The binder covers one face of the β-sheet of CyaY, an iron-sulfur cluster assembly protein from Candidatus Kinetoplastibacterium, together with the loops at its edges. On this surface an exposed tryptophan and several small aliphatic side chains lie among polar and charged groups.

The target sequence is: MKDSDFSILIDKLLEDVEDKINDLFSSEVDTAKSGNVLSIKFDNGCNMVINSQNSIQELWFAVSNMGGFHYKYDNGRWIDNRNGLNFSELLSKCCSDIIGRKVILDF

The starting design, a helical minibinder of 89 residues, is: MLERVKELAKEGEKLVEKGGVKNLNKPGMPLVLQYLYELHGAESEEEVKYIIRGLLENFNEEQKEMFIEQFPEDLREEIKEFIEFVKNQ

Modelled complex:
Amino acid sequence: MKDSDFSILIDKLLEDVEDKINDLFSSEVDTAKSGNVLSIKFDNGCNMVINSQNSIQELWFAVSNMGGFHYKYDNGRWIDNRNGLNFSELLSKCCSDIIGRKVILDF
Amino acid sequence: MLERVKELAKEGEKLVEKGGVKNLNKPGMPLVLQYLYELHGAESEEEVKYIIRGLLENFNEEQKEMFIEQFPEDLREEIKEFIEFVKNQ
């Protein structure tokens, strides 16, 4: 993938994630996007940070008390480098646990 | 080395989070927190090296200083040495 295409993909992804998170949690979340970094702070104390590693074209997702997860874009999905849950699945799981009901996000 | 890095990262996380939203709103602090989470969750020395290489590509000098400052003052030189060691691999 060209670097410019990757940058566009990341910018759109982070914007979409921020919009969906704010729609779901409203005043119970505080988000900030700066460049290729999106931070998400939930009222319950959970923090998430999402950024891109542009030189290797990876998406990095870190969650308080869970560590970091690293993804490559493949056929329309962000695939975990260790073959675990993809980005959408992990984010959905985390959001479902916080809100207390099943949430399905698809990026 | 792995357990040492994880222990130090855990202490850094606590310091950043103790500062609350005001601290997290500082330019560059969210990325600092991300790398602290990454290191705390690392499961091998190979993973630690991978994380530090990402740090070196994403941090300017000011952000490197912010990251190092999240560690107890007596341990900051040790963190600098870890980063330099990985850089030279």

Nothing here has been tested in the laboratory: all structures and all effects on binding are model predictions. At the outset, the binder's second helix crosses target V49, W60 and A62, while its third runs past target Q53, E58 and R82.

## Mutant 1: E38M and Y50K

Binder E38 lies against target W60 and G68 and hydrogen-bonds to H70; binder Y50 touches W60 and H70 and hydrogen-bonds to target E58. With E38M and Y50K, the predicted outlook for binding is positive, and both are carried forward. M38 gives up the hydrogen bond but reaches target A62, while K50 forms a salt bridge with E58. Nonpolar burial and charge pairing may both contribute.

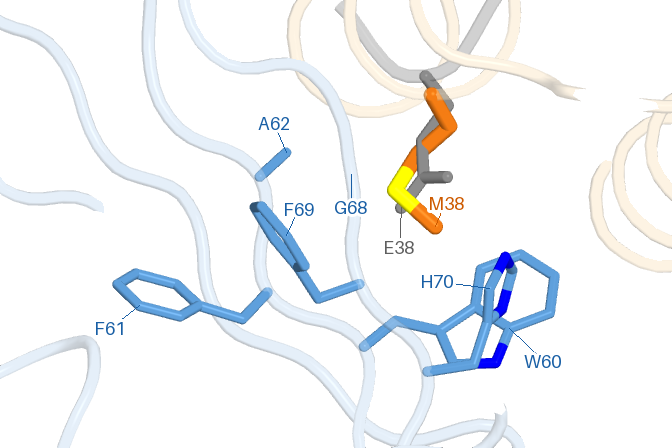
E38M is shown by target W60, A62, G68 and H70, with the old side chain gray, the new one orange and target residues blue. In every panel, a dashed line is a polar contact in that particular model; only those that persist from model to model count as bonds in the text.

## Mutant 2: Y35F and G41P

Y35F removes a hydroxyl from a residue bonded to target Q53, and G41P replaces a glycine grazing target G67 and R82. Predicted binding is much lower. F35 still meets target W60 but loses the hydrogen bond, and proline may also distort the second helix.

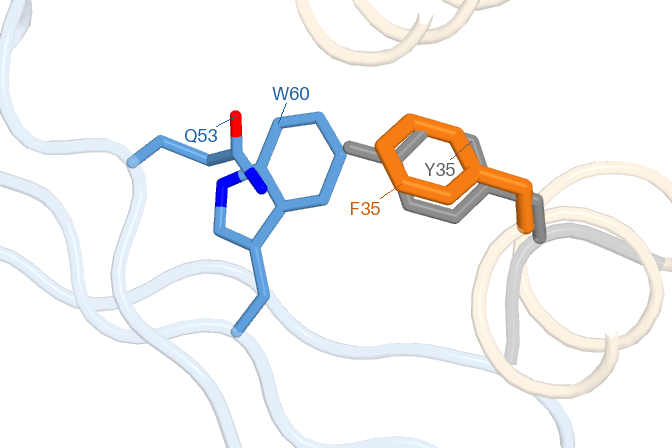
Y35F is shown beside target Q53 and W60.

## Mutant 3: L31I and Y35W

L31I alters a residue just brushing target V37 and N51, while Y35W enlarges the ring at target Q53 and W60. Against the best design so far, the mutant is computed to be far worse. I31 remains marginal, and W35 touches both partners without bonding to Q53, suggesting that ring contact cannot replace the hydroxyl.

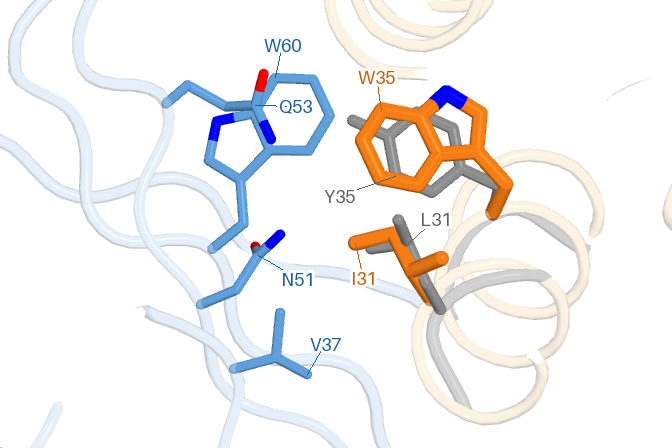
Y35W and L31I appear with target V37, N51, Q53 and W60.

## Mutant 4: E47S and K50R

Binder E47 engages target H70 and R82, and binder K50 pairs with target E58 while lying across W60 and H70. With E47S and K50R, the modelled strength of binding shrinks sharply. S47 makes no lasting contact and R50 keeps only its salt bridge, so lost charge pairing and lost packing are both plausible causes.

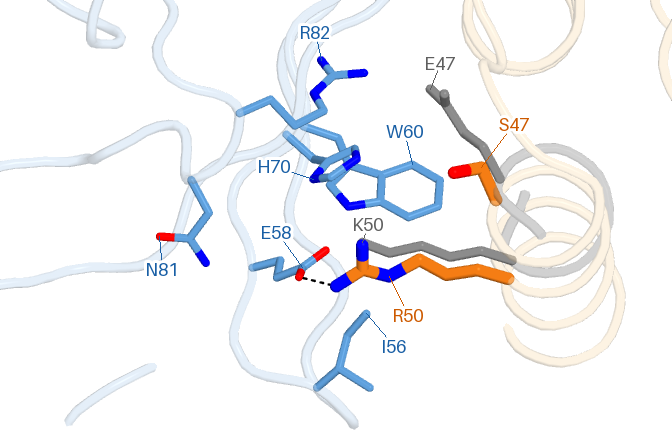
K50R and E47S appear with target E58, W60, H70 and R82.

## Mutant 5: N25Y, Q34R and Y37F

N25Y changes a loop residue near target D30 and K41, Q34R a glutamine bonded to target N51 and the backbone of V49 and W60, and Y37F a ring on target N47 and A62 to S64. Versus the best design so far, this is predicted to be a much weaker binder. No reliable pose emerges to explain why, though arginine may be too large to fit against the sheet.

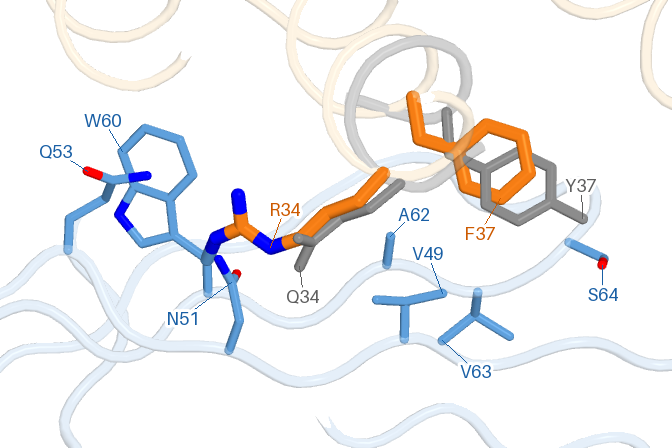
Q34R and Y37F are drawn with target V49, N51, W60 and A62 to S64.

## Mutant 6: N25D, P30K and Y35A

Binder N25 skims target D30 and K41, binder P30 rests on target S39, and binder Y35 meets target Q53 and W60. The calculations indicate that N25D, P30K and Y35A together strongly disfavor complex formation. K30 still reaches S39, but D25 and A35 hold no contact. Losing the tyrosine is a likely contributor.

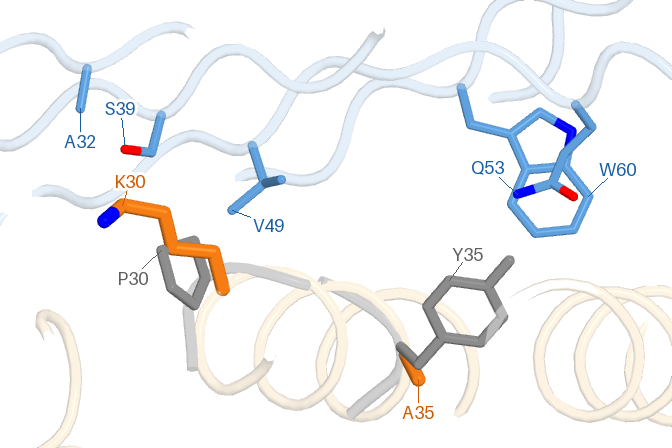
P30K and Y35A are shown near target S39, Q53 and W60.

## Mutant 7: Q34M, G54S and Q70L

Q34M replaces the glutamine bonded to the target's sheet, G54S a glycine scarcely reaching target Q53, and Q70L a residue outside the interface. The computed outlook for binding is favorable, and all three are kept. M34 lies on target V49, N51, W60 and A62, while S54 bonds to Q53 and touches W60. Binder E13 and E17 also gain hydrogen bonds to target N65. Nonpolar packing and these new bonds may outweigh the bonds surrendered.

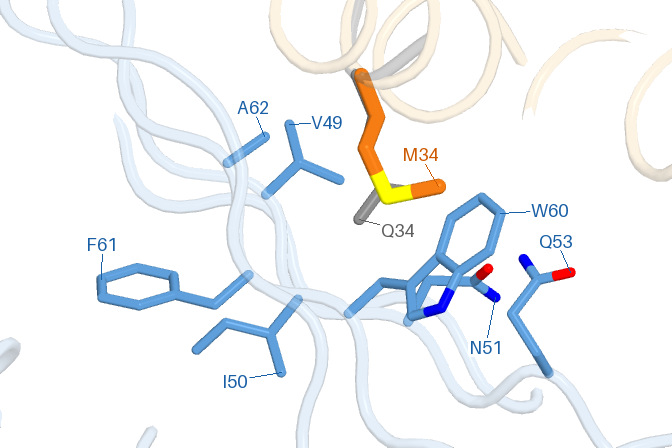
Q34M is shown among target V49, N51, W60 and A62.

## Mutant 8: Y37F and E47D

Binder Y37 hydrogen-bonds to target N47, and binder E47 spans target H70 and R82. For Y37F with E47D, binding is expected to be much lower. F37 stays on target A62 to S64 but loses N47, and D47 retains only R82. Each smaller side chain apparently falls short of one partner.

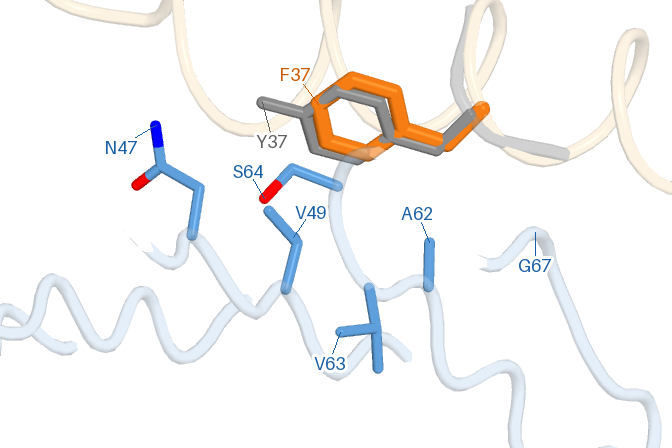
Y37F appears with target N47, A62, V63 and S64.

## Mutant 9: L31Y and M38S

L31Y enlarges a residue on target V37 and N51, and M38S shortens one covering target W60, A62, G68 and H70. The model places this mutant far below the best design so far. Y31 keeps its partners, whereas S38 makes only a hydrogen bond to H70, probably leaving nonpolar surface uncovered.

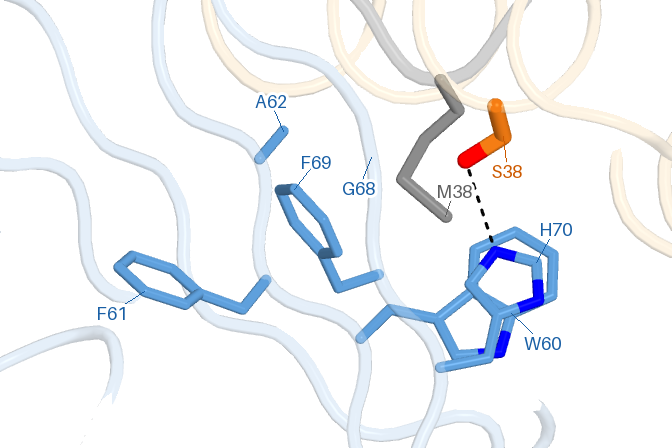
M38S is drawn with target W60, A62, G68 and H70.

## Mutant 10: E17K and L31R

Binder E17 bonds to target N65, and binder L31 touches target V37 and N51. With E17K and L31R, predicted binding strength declines. K17 hardly reaches N65 and R31 retains only V37; either loss could account for the result.

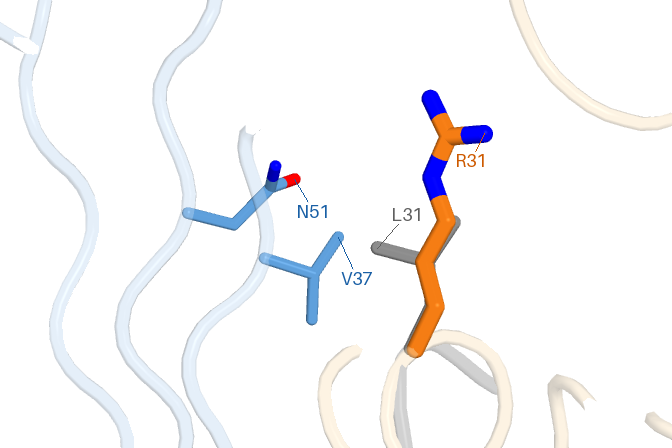
L31R is shown beside target V37 and N51.

## Mutant 11: E17L and S54N

E17L and S54N replace residues hydrogen-bonded to target N65 and Q53, respectively. Relative to the best design so far, the mutant is expected to bind far more weakly. Both bonds disappear, as does that from binder Y35 to Q53. N54 still touches target Q53 and W60, but its extra bulk may disturb this polar cluster.

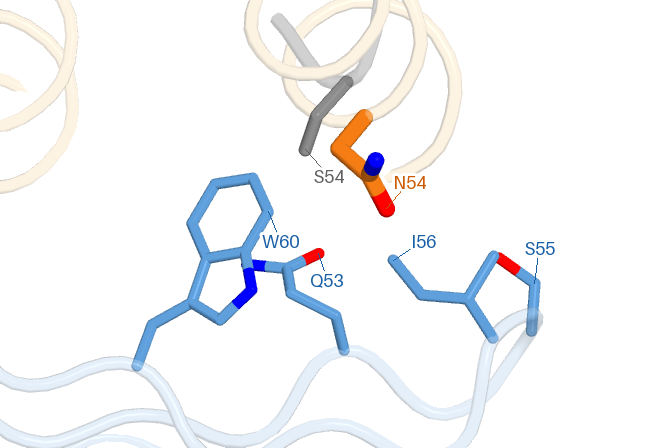
S54N appears with target Q53, S55, I56 and W60.

## Mutant 12: E13G, M34Q and M38N

E13G removes a side chain bonded to the backbone of target N65, while M34Q and M38N replace the methionines over target W60 and A62. By calculation, complex formation is heavily disfavored. G13 makes no contact, Q34 packs and hydrogen-bonds on the sheet, and N38 bonds to target H70 but leaves A62 and G68. The added polar bonds seem insufficient compensation.

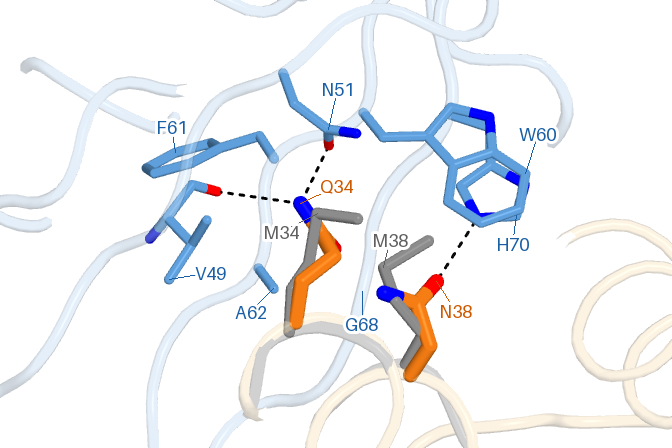
M34Q and M38N are shown over target V49, N51, W60, A62 and H70.

## Mutant 13: E17T and S54T

E17T and S54T put threonine in place of the residues bonding to target N65 and Q53. The modelled binding outlook is strongly negative. T17 only grazes target N47, and T54 touches target Q53 and W60 without a hydrogen bond, perhaps because its methyl group misorients the hydroxyl.

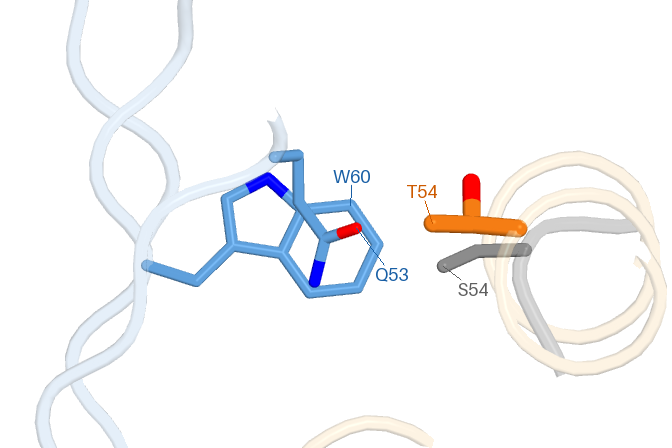
S54T is drawn beside target Q53 and W60.

## Mutant 14: L31R, Y37F and E47D

L31R, Y37F and E47D alter residues whose target partners include N51, N47 and H70, respectively. Computed binding is far lower. R31 loses N51, D47 loses H70, and F37 touches N47 without bonding to it. Since Y37F and E47D already fare badly as a pair, the arginine is not needed to explain the decline.

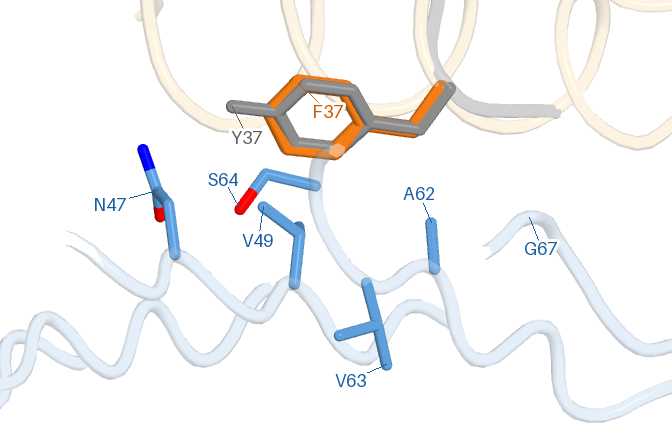
Y37F is shown against target N47 and A62 to S64.

## Mutant 15: E17R and M34I

Binder E17 bonds to target N65, and binder M34 covers target V49, N51, W60 and A62. With E17R and M34I, the prediction is much worse than for the best design so far. Both hydrogen bonds to N65 are lost, and I34 misses N51. The charge reversal and the shorter, branched side chain may each contribute.

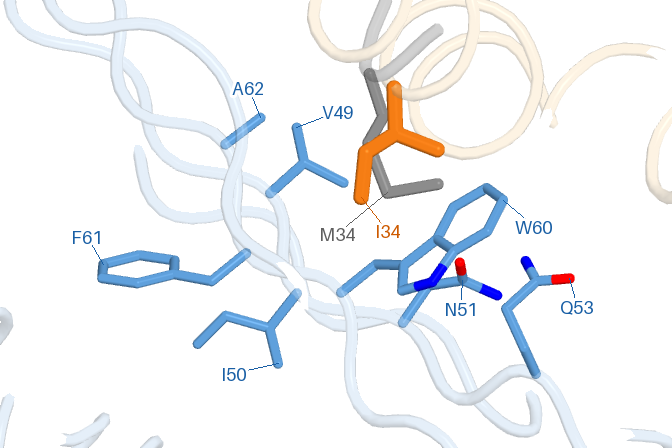
M34I appears among target V49, N51, W60 and A62.

## Mutant 16: Y37Q, I51E and E57H

Y37Q removes the ring on target N47 and A62 to S64, I51E adds charge against target W60, and E57H replaces a residue bonded to target S55. Expected binding strength falls steeply. The model cannot place the binder with confidence, so a penalty for burying glutamate or losing the ring remains conjecture.

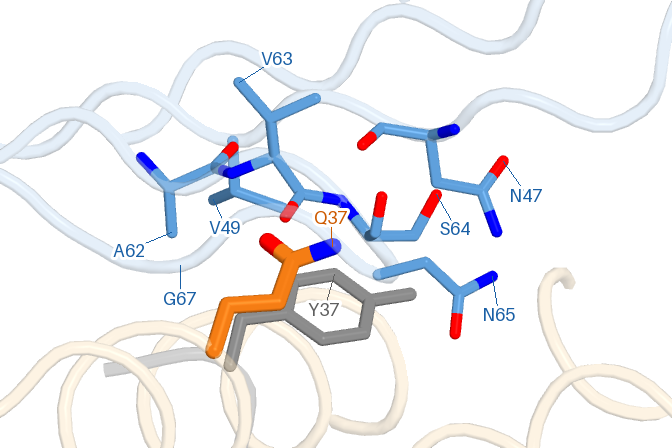
Y37Q, laid onto the earlier design's pose, is shown with target N47 and A62 to N65.

## Mutant 17: E13I and E47R

E13I replaces a glutamate bonded to the backbone of target N65, and E47R one engaging target H70 and R82. Beside the best design so far, this is predicted to be much the weaker binder. R47 keeps H70 but trades R82 for target E58, and both bonds to N65 vanish. Repulsion between the arginines may add to the cost.

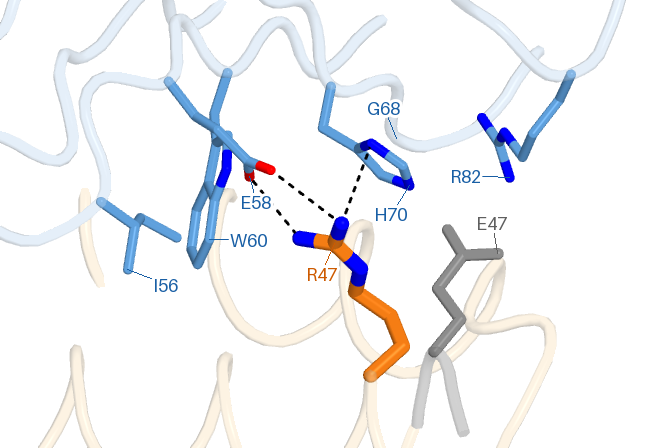
E47R is drawn with target E58, W60, H70 and R82.

## Mutant 18: L55M and L75K

L55M and L75K change leucines in the binder's third and fifth helices, neither in sustained contact with the target. The calculations indicate that the pair favors complex formation, and both are retained. Neither new residue engages the target, although binder E13 now packs against target N65 and binder N58 regains a bond to target Q53. The effect is presumably indirect, and the contacts do not reveal its cause.

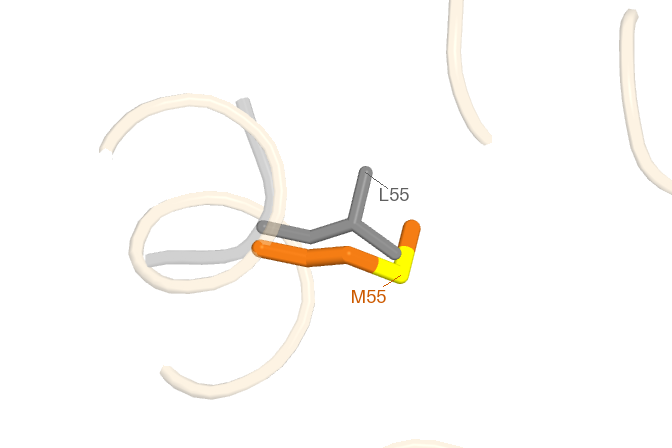
L55M is shown with no target residue close enough to draw.

## Mutant 19: E13D, E17Q and M38I

E13D and E17Q alter the glutamates bonded to target N65, and M38I the methionine on target W60, A62, G68 and H70. Binding is predicted to be much lower. No dependable pose is found; reduced reach at binder positions 13 and 38 is only one possible reason.

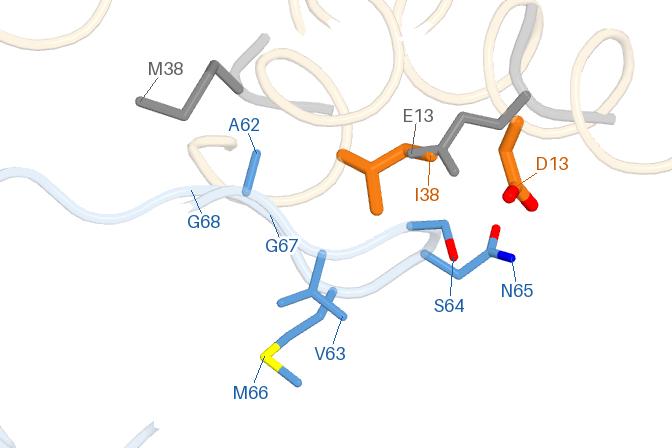
M38I and E13D, laid onto the earlier design's pose, appear with target A62 to G68.

## The resulting design

The best design overall is mutant 18, which carries Q34M, E38M, Y50K, G54S, L55M, Q70L and L75K. Its interface is confidently modelled, and it is predicted to bind far better than the starting design.

Its sequence is: MLERVKELAKEGEKLVEKGGVKNLNKPGMPLVLMYLYMLHGAESEEEVKKIIRSMLENFNEEQKEMFIELFPEDKREEIKEFIEFVKNQ

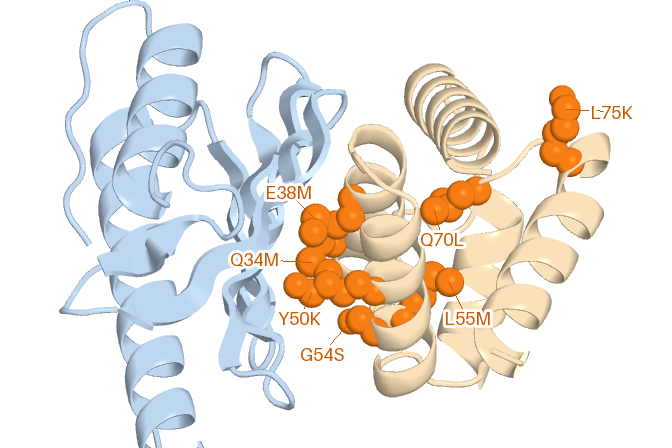
The final complex shows the target in pale blue and the binder in pale orange, with side chains that differ from the start as orange spheres.

The predictions favor a nonpolar center built around target W60 and A62: flexible, unbranched methionines at binder positions 34 and 38, with I51 alongside. They also favor tyrosines at binder positions 35 and 37, whose rings cover the sheet while their hydroxyls reach target Q53 and N47, and a small serine at position 54 to bond with Q53. Around the rim, the preferred side chains are long and charged, with binder K50 facing target E58, binder E47 spanning target H70 and R82, and binder E13 and E17 holding target N65.

Because the mutations come in groups, these preferences are inferences. Within that limit, the predictions argue against removing the tyrosine hydroxyls, shortening binder residues 38 or 47, enlarging S54, reversing the rim charges, or placing charge in the nonpolar center.